A minibinder against a glycosyltransferase N-terminal domain

The starting design is a helical minibinder of 74 residues, lying against a glycosyltransferase subfamily 4-like N-terminal domain-containing protein from Epsilonproteobacteria.

Target sequence: MKIKIAYINVMDAYSGGEIVLQRLIRGLDKSKFDVYVYTKNTKFVETLKCNECKLIVFDTQYQMKLQRGLKALLKALKLFVISGKKVYNMKKEKINLIHSNSLTSNIYFAFWAKLFGIKFIAHSHEIREGFIFKLLHKYVALCSDKIIVVSNAVKKNWIDHGVNEKLIEVVYNGVDDDFF

Starting binder: MSDKEMINAYTFATFAAQLRGLSEEQVLKRAKRQGLNVSEEDREKIRKYMREGNQKGVDEILEKYYPEFRKRLQ

Here is the predicted structure of the unmutated complex.
Amino acid sequence: MKIKIAYINVMDAYSGGEIVLQRLIRGLDKSKFDVYVYTKNTKFVETLKCNECKLIVFDTQYQMKLQRGLKALLKALKLFVISGKKVYNMKKEKINLIHSNSLTSNIYFAFWAKLFGIKFIAHSHEIREGFIFKLLHKYVALCSDKIIVVSNAVKKNWIDHGVNEKLIEVVYNGVDDDFF
Amino acid sequence: MSDKEMINAYTFATFAAQLRGLSEEQVLKRAKRQGLNVSEEDREKIRKYMREGNQKGVDEILEKYYPEFRKRLQ
Repeated sequence: MKIKIAYINVMDAYSGGEIVLQRLIRGLDKSKFDVYVYTKNTKFVETLKCNECKLIVFDTQYQMKLQRGLKALLKALKLFVISGKKVYNMKKEKINLIHSNSLTSNIYFAFWAKLFGIKFIAHSHEIREGFIFKLLHKYVALCSDKIIVVSNAVKKNWIDHGVNEKLIEVVYNGVDDDFF
Repeated sequence: MSDKEMINAYTFATFAAQLRGLSEEQVLKRAKRQGLNVSEEDREKIRKYMREGNQKGVDEILEKYYPEFRKRLQ
């Protein structure tokens, strides 16, 4: 019986993180994994070229920049509630594992995955500095079952923010093959 | 399969998935970088499996070394 995995991609941009995610999805052993891709980004879908993947298109635009004030707080709360409904639907689809490809998707989805009992993998591509990101990293780690990072530098960033090293695994991407 | 076993299997699968399309030299270099100290005998088996297009064989050889990698993480 295959493991049902949901990939979450909430970014509109088609950049390095999305390219890495597509490579991962294409290379994943489809005899062991049943792949569900949850995304708003039609460019990501068009370039994925994965006939064995099940596509679920989001109708929701996620905020990528911080806004201040009551209006911004209410928008964030609305998005948080909407994300809970999406995770509930993933539970109904019998998803075993969620792979979240950005800090934004971690923030909105990790809590609901924990609440509904779906295992959650945070995939981290970037170094984030500052007190707010320290708090966000701690929050994401509390809700996640594993944090996959692309380098030792990213791993160190999470550890410096107080995250248990045992939760973190380094899996290198292909772009570092030219070093030494 | 326990939840921990599923998560560990998936973590290895993310490593293995990124080997698709690489040359023999690149696969072995990536394994070394990932901390897998593949024996000379097993390196030759990997080369043979890659020439045959047997990706399952490559993955099975590399799986032998994944538990050792996990120890280094601790």

The binder's first helix crosses the target's strands and a neighboring helix, with its Tyr10 among largely nonpolar side chains. Its second helix meets the target's loop around Tyr172, and its fourth reaches the target's Lys32 and Glu169. All structures, and all verdicts on binding, are computed rather than measured. Each step modifies the running best, initially this design.

The first step combines F15S, K29R and Q34N. The binder's Phe15 grazes the target's Val171, Lys29 has no steady partner, and Gln34 hydrogen-bonds to the target backbone at Val170 and Tyr172. Predicted binding is sharply reduced. The pose shifts, and Asn34 only brushes the target's Phe179, perhaps being too short to reach that backbone.

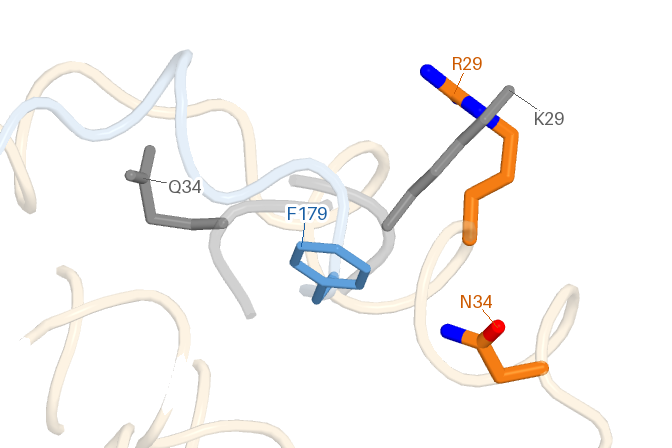
Q34N and K29R near the target's Phe179, with the old binder laid onto the new pose, old side chains gray, new ones orange and target residues blue. In every panel, a dashed line is a polar contact in that particular model; the text goes by what most predictions agree on, which may be fewer bonds.

Next come D3S, Y10N and R20Y. Asp3 forms a salt bridge with the target's Lys119, and Arg20 rests on its Gly27. Tyr10 packs against target residues including Leu28, Phe33 and Ile121, hydrogen-bonding to Tyr7 and His99. The set is predicted to diminish binding. Asn10 keeps the hydrogen bonds but loses much of the packing, suggesting that polar contacts cannot replace the ring. The salt bridge also goes, and Tyr20 moves to the target's Ile19 and Arg23.

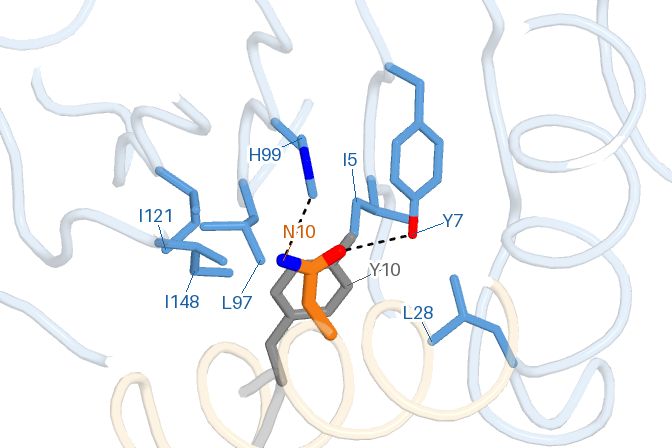
Y10N among the target's Ile5, Tyr7, Leu28, Leu97, His99 and Ile121.

D3M, E63L and Y66F follow. Asp3 and Glu63 pair with the target's Lys119 and Lys32 respectively, while Tyr66 skims its Glu169. Predicted binding falls steeply. Met3 still touches the lysine, Leu63 has no steady contact, and Phe66 sits much as tyrosine did. Losing both salt bridges is the likeliest cost.

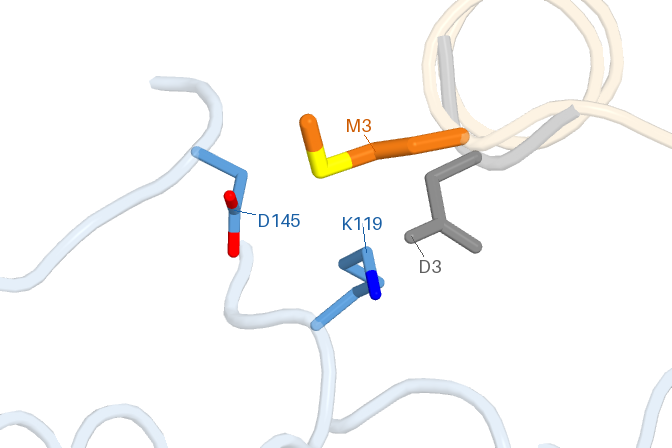
D3M beside the target's Lys119 and Asp145.

With Q18M and Y66L, the residues replaced are Gln18, against the target's Asn173, and the lightly engaged Tyr66. Predicted binding is essentially unchanged, and the starting design stays the running best. Met18 adds contacts with the target's Arg23 and Leu24, but Leu66 touches nothing steadily and Gln34 loses its bond to Tyr172. Gains and losses may cancel.

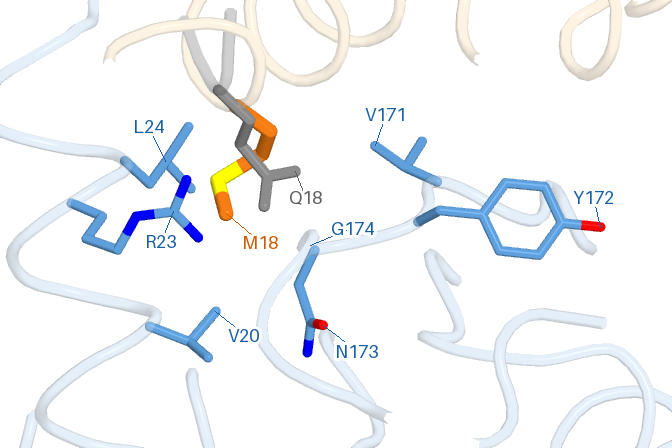
Q18M with the target's Arg23, Leu24 and Asn173.

The next step pairs L22T, at a loop residue without steady target contact, with L73I, where leucine packs on the target's Glu169. These are predicted to diminish binding greatly. Ile73 only grazes the target's Glu165, and the binder's Ile7 and Gln34 lose some of their grip. Both new residues branch at the beta carbon, which might disturb the binder's own packing; the contacts hardly explain so large a drop.

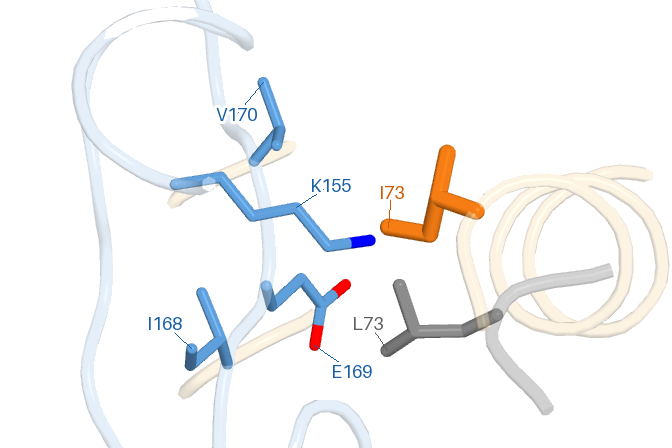
L73I near the target's Ile168, Glu169 and Val170.

D3E, I7Y and Q34I involve the Asp3 salt bridge, the Gln34 backbone bonds, and Ile7, which lies against the target's Lys119, Ile121, Asp145 and Lys146. Here predicted binding is much reduced. Glu3 preserves the salt bridge, so suspicion falls on the others. Tyr7 of the binder gains a hydrogen bond to Asp145 but leaves Ile121 and Lys146, and the Ile34 side chain cannot hydrogen-bond.

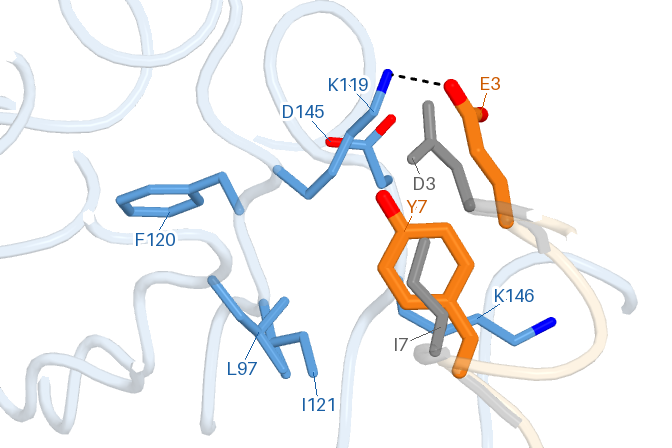
I7Y and D3E with the target's Leu97, Lys119, Ile121, Asp145 and Lys146.

T11V and T14V both lie in the first helix, where Thr11 touches the target's Glu169 and Thr14 its Leu24. The pair is predicted to boost binding and is carried forward as the running best. Each valine keeps the old contact and also reaches the target's Ile148. Exchanging a hydroxyl for a methyl preserves shape and probably suits this greasy patch, where burying a polar group is costly.

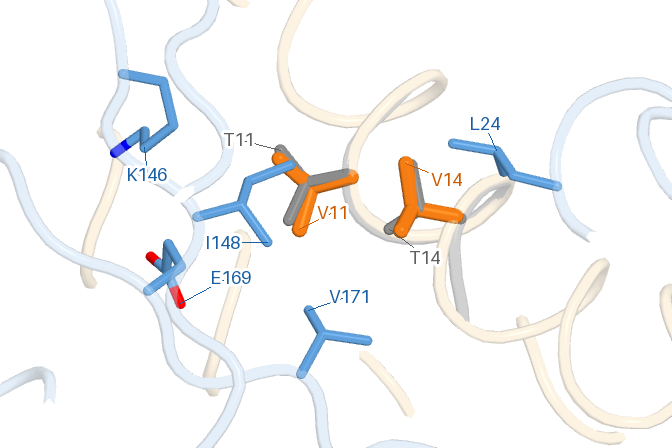
T11V and T14V with the target's Leu24, Ile148 and Glu169.

On that background come I7R, A13M and R33K. Ile7 packs on the target's Ile121, Asp145 and Lys146, and Ala13 on its Phe33; Arg33 touches its Tyr172 and pairs with Asp176. Predicted binding drops heavily. Arg7 forms a salt bridge with Asp145 but abandons its other neighbors, plausibly a poor trade. Met13 still meets Phe33, and Lys33 switches to the target's Asp177.

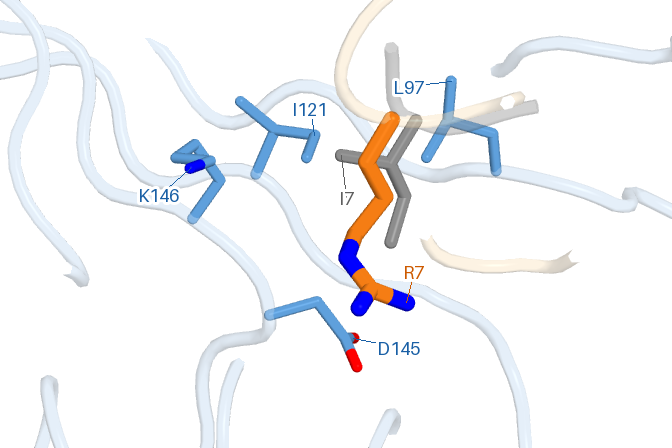
I7R with the target's Leu97, Ile121, Asp145 and Lys146.

V11L and V14F enlarge the valines, which share the target's Ile148 and touch its Glu169 and Leu24 respectively. Predicted binding holds about level, so the valines stay. Leu11 reaches the target's Ile121 and Lys146, and Phe14 extends to its Val20, His99 and His123. However, the binder's Tyr10 loses its hydrogen bond to the target's Tyr7, and Arg20 lets go of Gly27. The extra bulk seems accommodated without net gain.

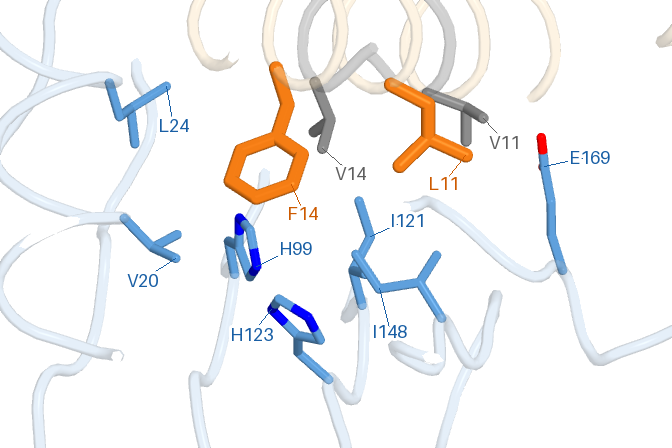
V14F and V11L among the target's Val20, Leu24, His99, Ile121, His123 and Ile148.

Then come A17Q and R20M. Ala17 sits on the target's Leu24 and Gly27, and Arg20 now hydrogen-bonds to the Gly27 backbone. Predicted binding is reduced. Gln17 gains a bond to the target's Leu28 backbone, but Met20 cannot replace arginine's bond, and both binder valines lose some packing. The longer residue at 17 may be nudging the helix away.

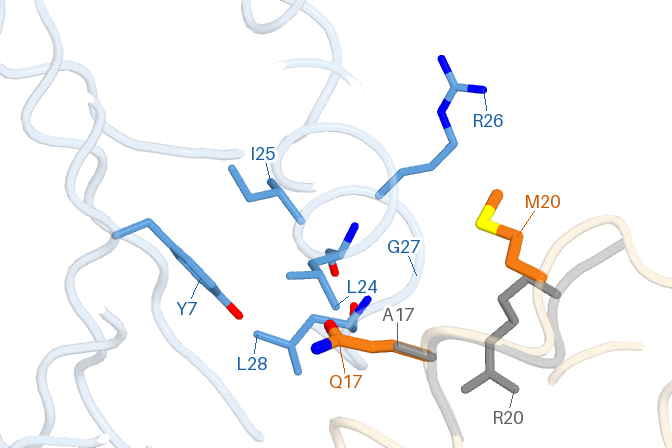
A17Q and R20M with the target's Leu24, Gly27 and Leu28.

R20L, Q34L and R72W replace Arg20 and Gln34, both bonded to target backbone, and Arg72, which has no steady partner. Together they are predicted to diminish binding severely. Leu20 merely brushes the target's Arg26 and Gly27, while neither Leu34 nor Trp72 holds a contact. Hydrogen bonds have gone with little in return, which probably accounts for the fall.

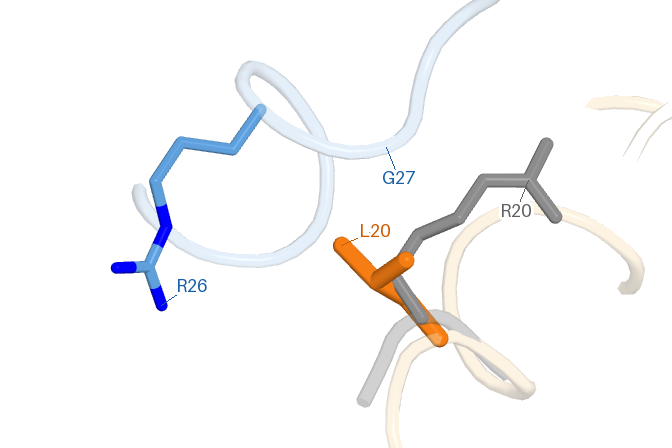
R20L beside the target's Arg26 and Gly27.

The following step brings R30F, G57A and F69Y. Arg30 hydrogen-bonds to the target backbone from Tyr172 to Gly174, Gly57 makes no steady contact, and Phe69 just grazes the target's Glu169. Predicted binding is improved, and this becomes the running best. Phe30 packs along the same loop and against the target's Phe179, while the binder's Leu22 gains Phe180. Aromatic packing may outweigh the lost bonds, though Ala57 could also steady its helix, and Tyr69 now lightly touches the target's Val170 as well.

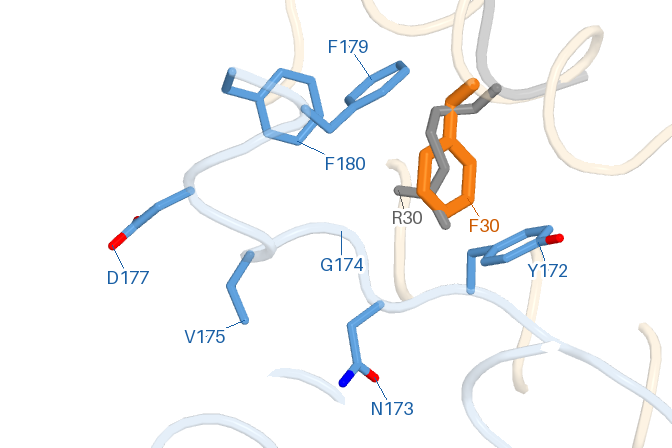
R30F with the target's Tyr172, Asn173, Gly174, Phe179 and Phe180.

From there, I7R is combined with A13K and Y69F. Ile7 and Ala13 still rest on the target's Ile121 and Phe33 patches, and Tyr69 is peripheral. A large loss of binding is predicted. Arg7 keeps Ile121 and Asp145 but forms no salt bridge, Lys13 approaches the target's like-charged Lys32, and the binder's Met6 loses much of its packing. Phe69 makes the same light contacts, so the added charges look the likelier cause.

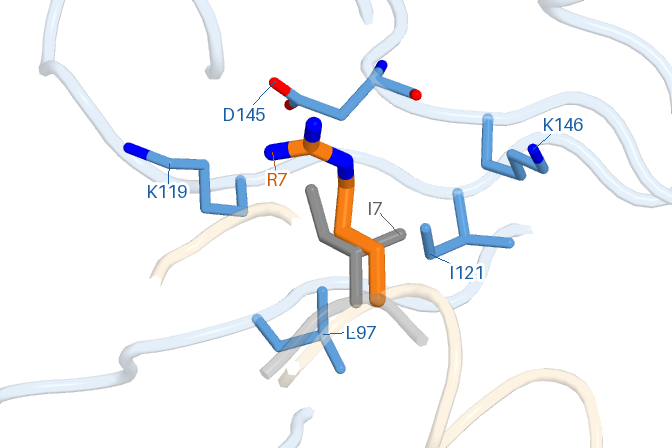
I7R among the target's Leu97, Lys119, Ile121, Asp145 and Lys146.

F30W and Q34F alter Phe30, on the target's Tyr172 loop and Phe179, and Gln34, bonded to the adjacent backbone. Predicted binding is far weaker. Trp30 keeps the loop but loses Phe179, and Phe34 trades hydrogen bonds for packing on the target's Val171. Either loss could matter.

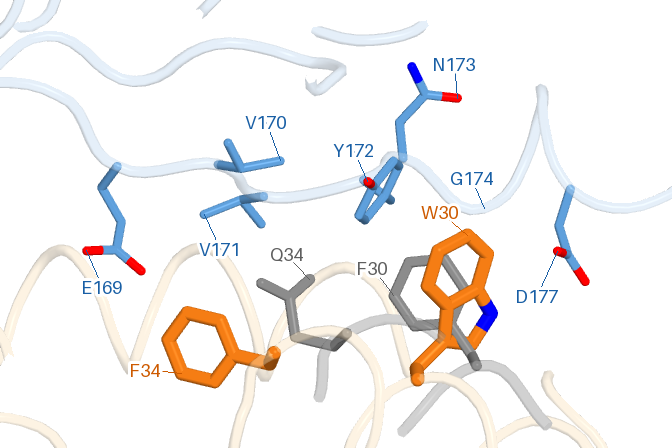
F30W and Q34F along the target's Glu169 to Gly174.

In A9G, F15R and Q34R, Ala9 and Phe15 barely reach the target's Phe33 and Val171 respectively, while Gln34 holds its usual bonds. The combination is predicted to diminish binding greatly. The pose shifts: Arg15 pairs with the target's Glu169 and bonds to the Val170 backbone, leaving Arg34 without a steady partner. Gly9 loses contact and may loosen the helix. Even a side chain able to donate hydrogen bonds apparently need not fit where glutamine does.

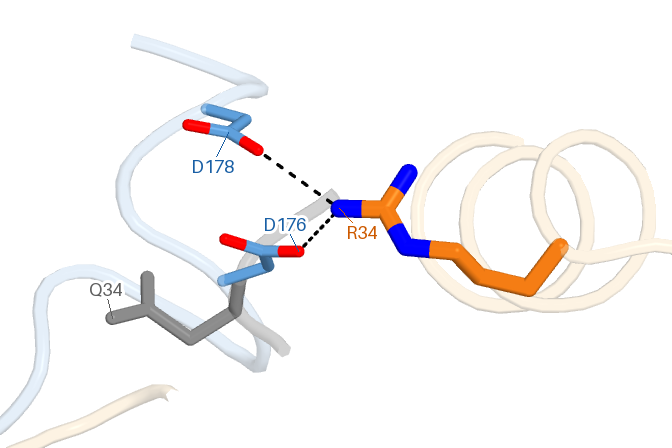
Q34R near the target's Asp176 and Asp178, with the old binder laid onto the new pose.

A17V and R33Y change Ala17, on the target's Leu24 and Gly27, and Arg33, which packs on its Tyr172 and Phe179 and pairs with Asp176. Predicted binding barely moves, and the running best stands. Val17 adds the target's Leu28, while Tyr33 keeps the aromatic packing without the salt bridge, which therefore seems dispensable or compensated.

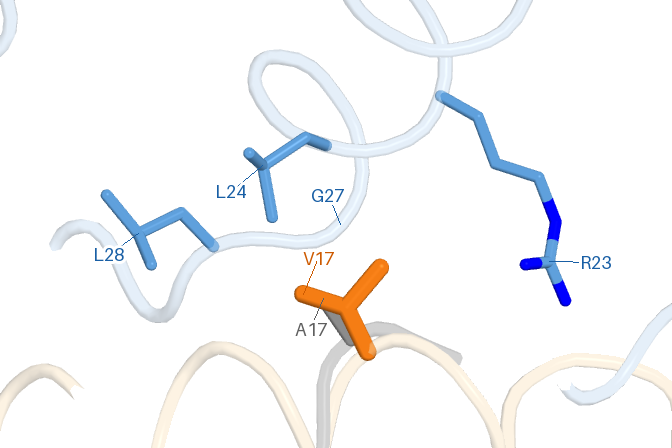
A17V with the target's Arg23, Leu24, Gly27 and Leu28.

The best design overall carries T11V, T14V, R30F, G57A and F69Y. Its modelled interface is confident, and its predicted binding is greatly improved over the start.

Final binder: MSDKEMINAYVFAVFAAQLRGLSEEQVLKFAKRQGLNVSEEDREKIRKYMREGNQKAVDEILEKYYPEYRKRLQ

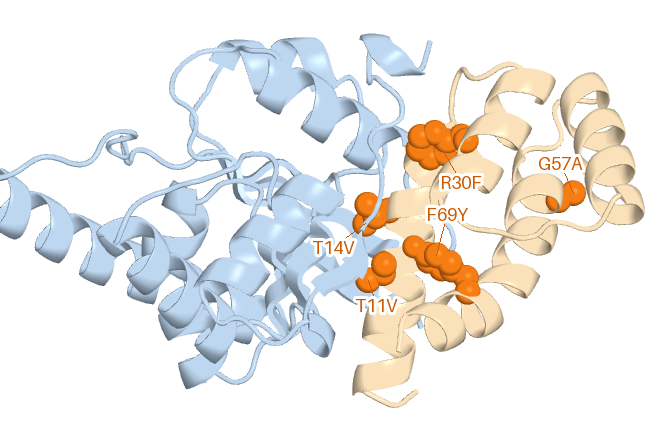
The final complex, with the target pale blue, the binder pale orange and side chains that differ from the start as orange spheres.

For this target, the predictions favor a largely nonpolar face on the binder's first helix: Met6 and Ile7 over the target's strands, Tyr10 providing both packing and hydrogen bonds, and valines at 11 and 14 against the target's Ile148, where larger residues bring no net gain. Alanine suits binder position 13, and alanine or valine 17. On the second helix they favor Phe30 near the target's Phe179 and Gln34 bonded to its backbone. Around the edge, they favor Arg20 beside the target's Gly27 and acidic residues at 3 and 63 facing its lysines.

They disfavor positive charge at binder positions 7 and 13, shrinking Tyr10, stripping those edge contacts, and replacing Gln34, every substitution of which accompanies a large predicted loss. Since the changes always come in groups, each preference remains an inference.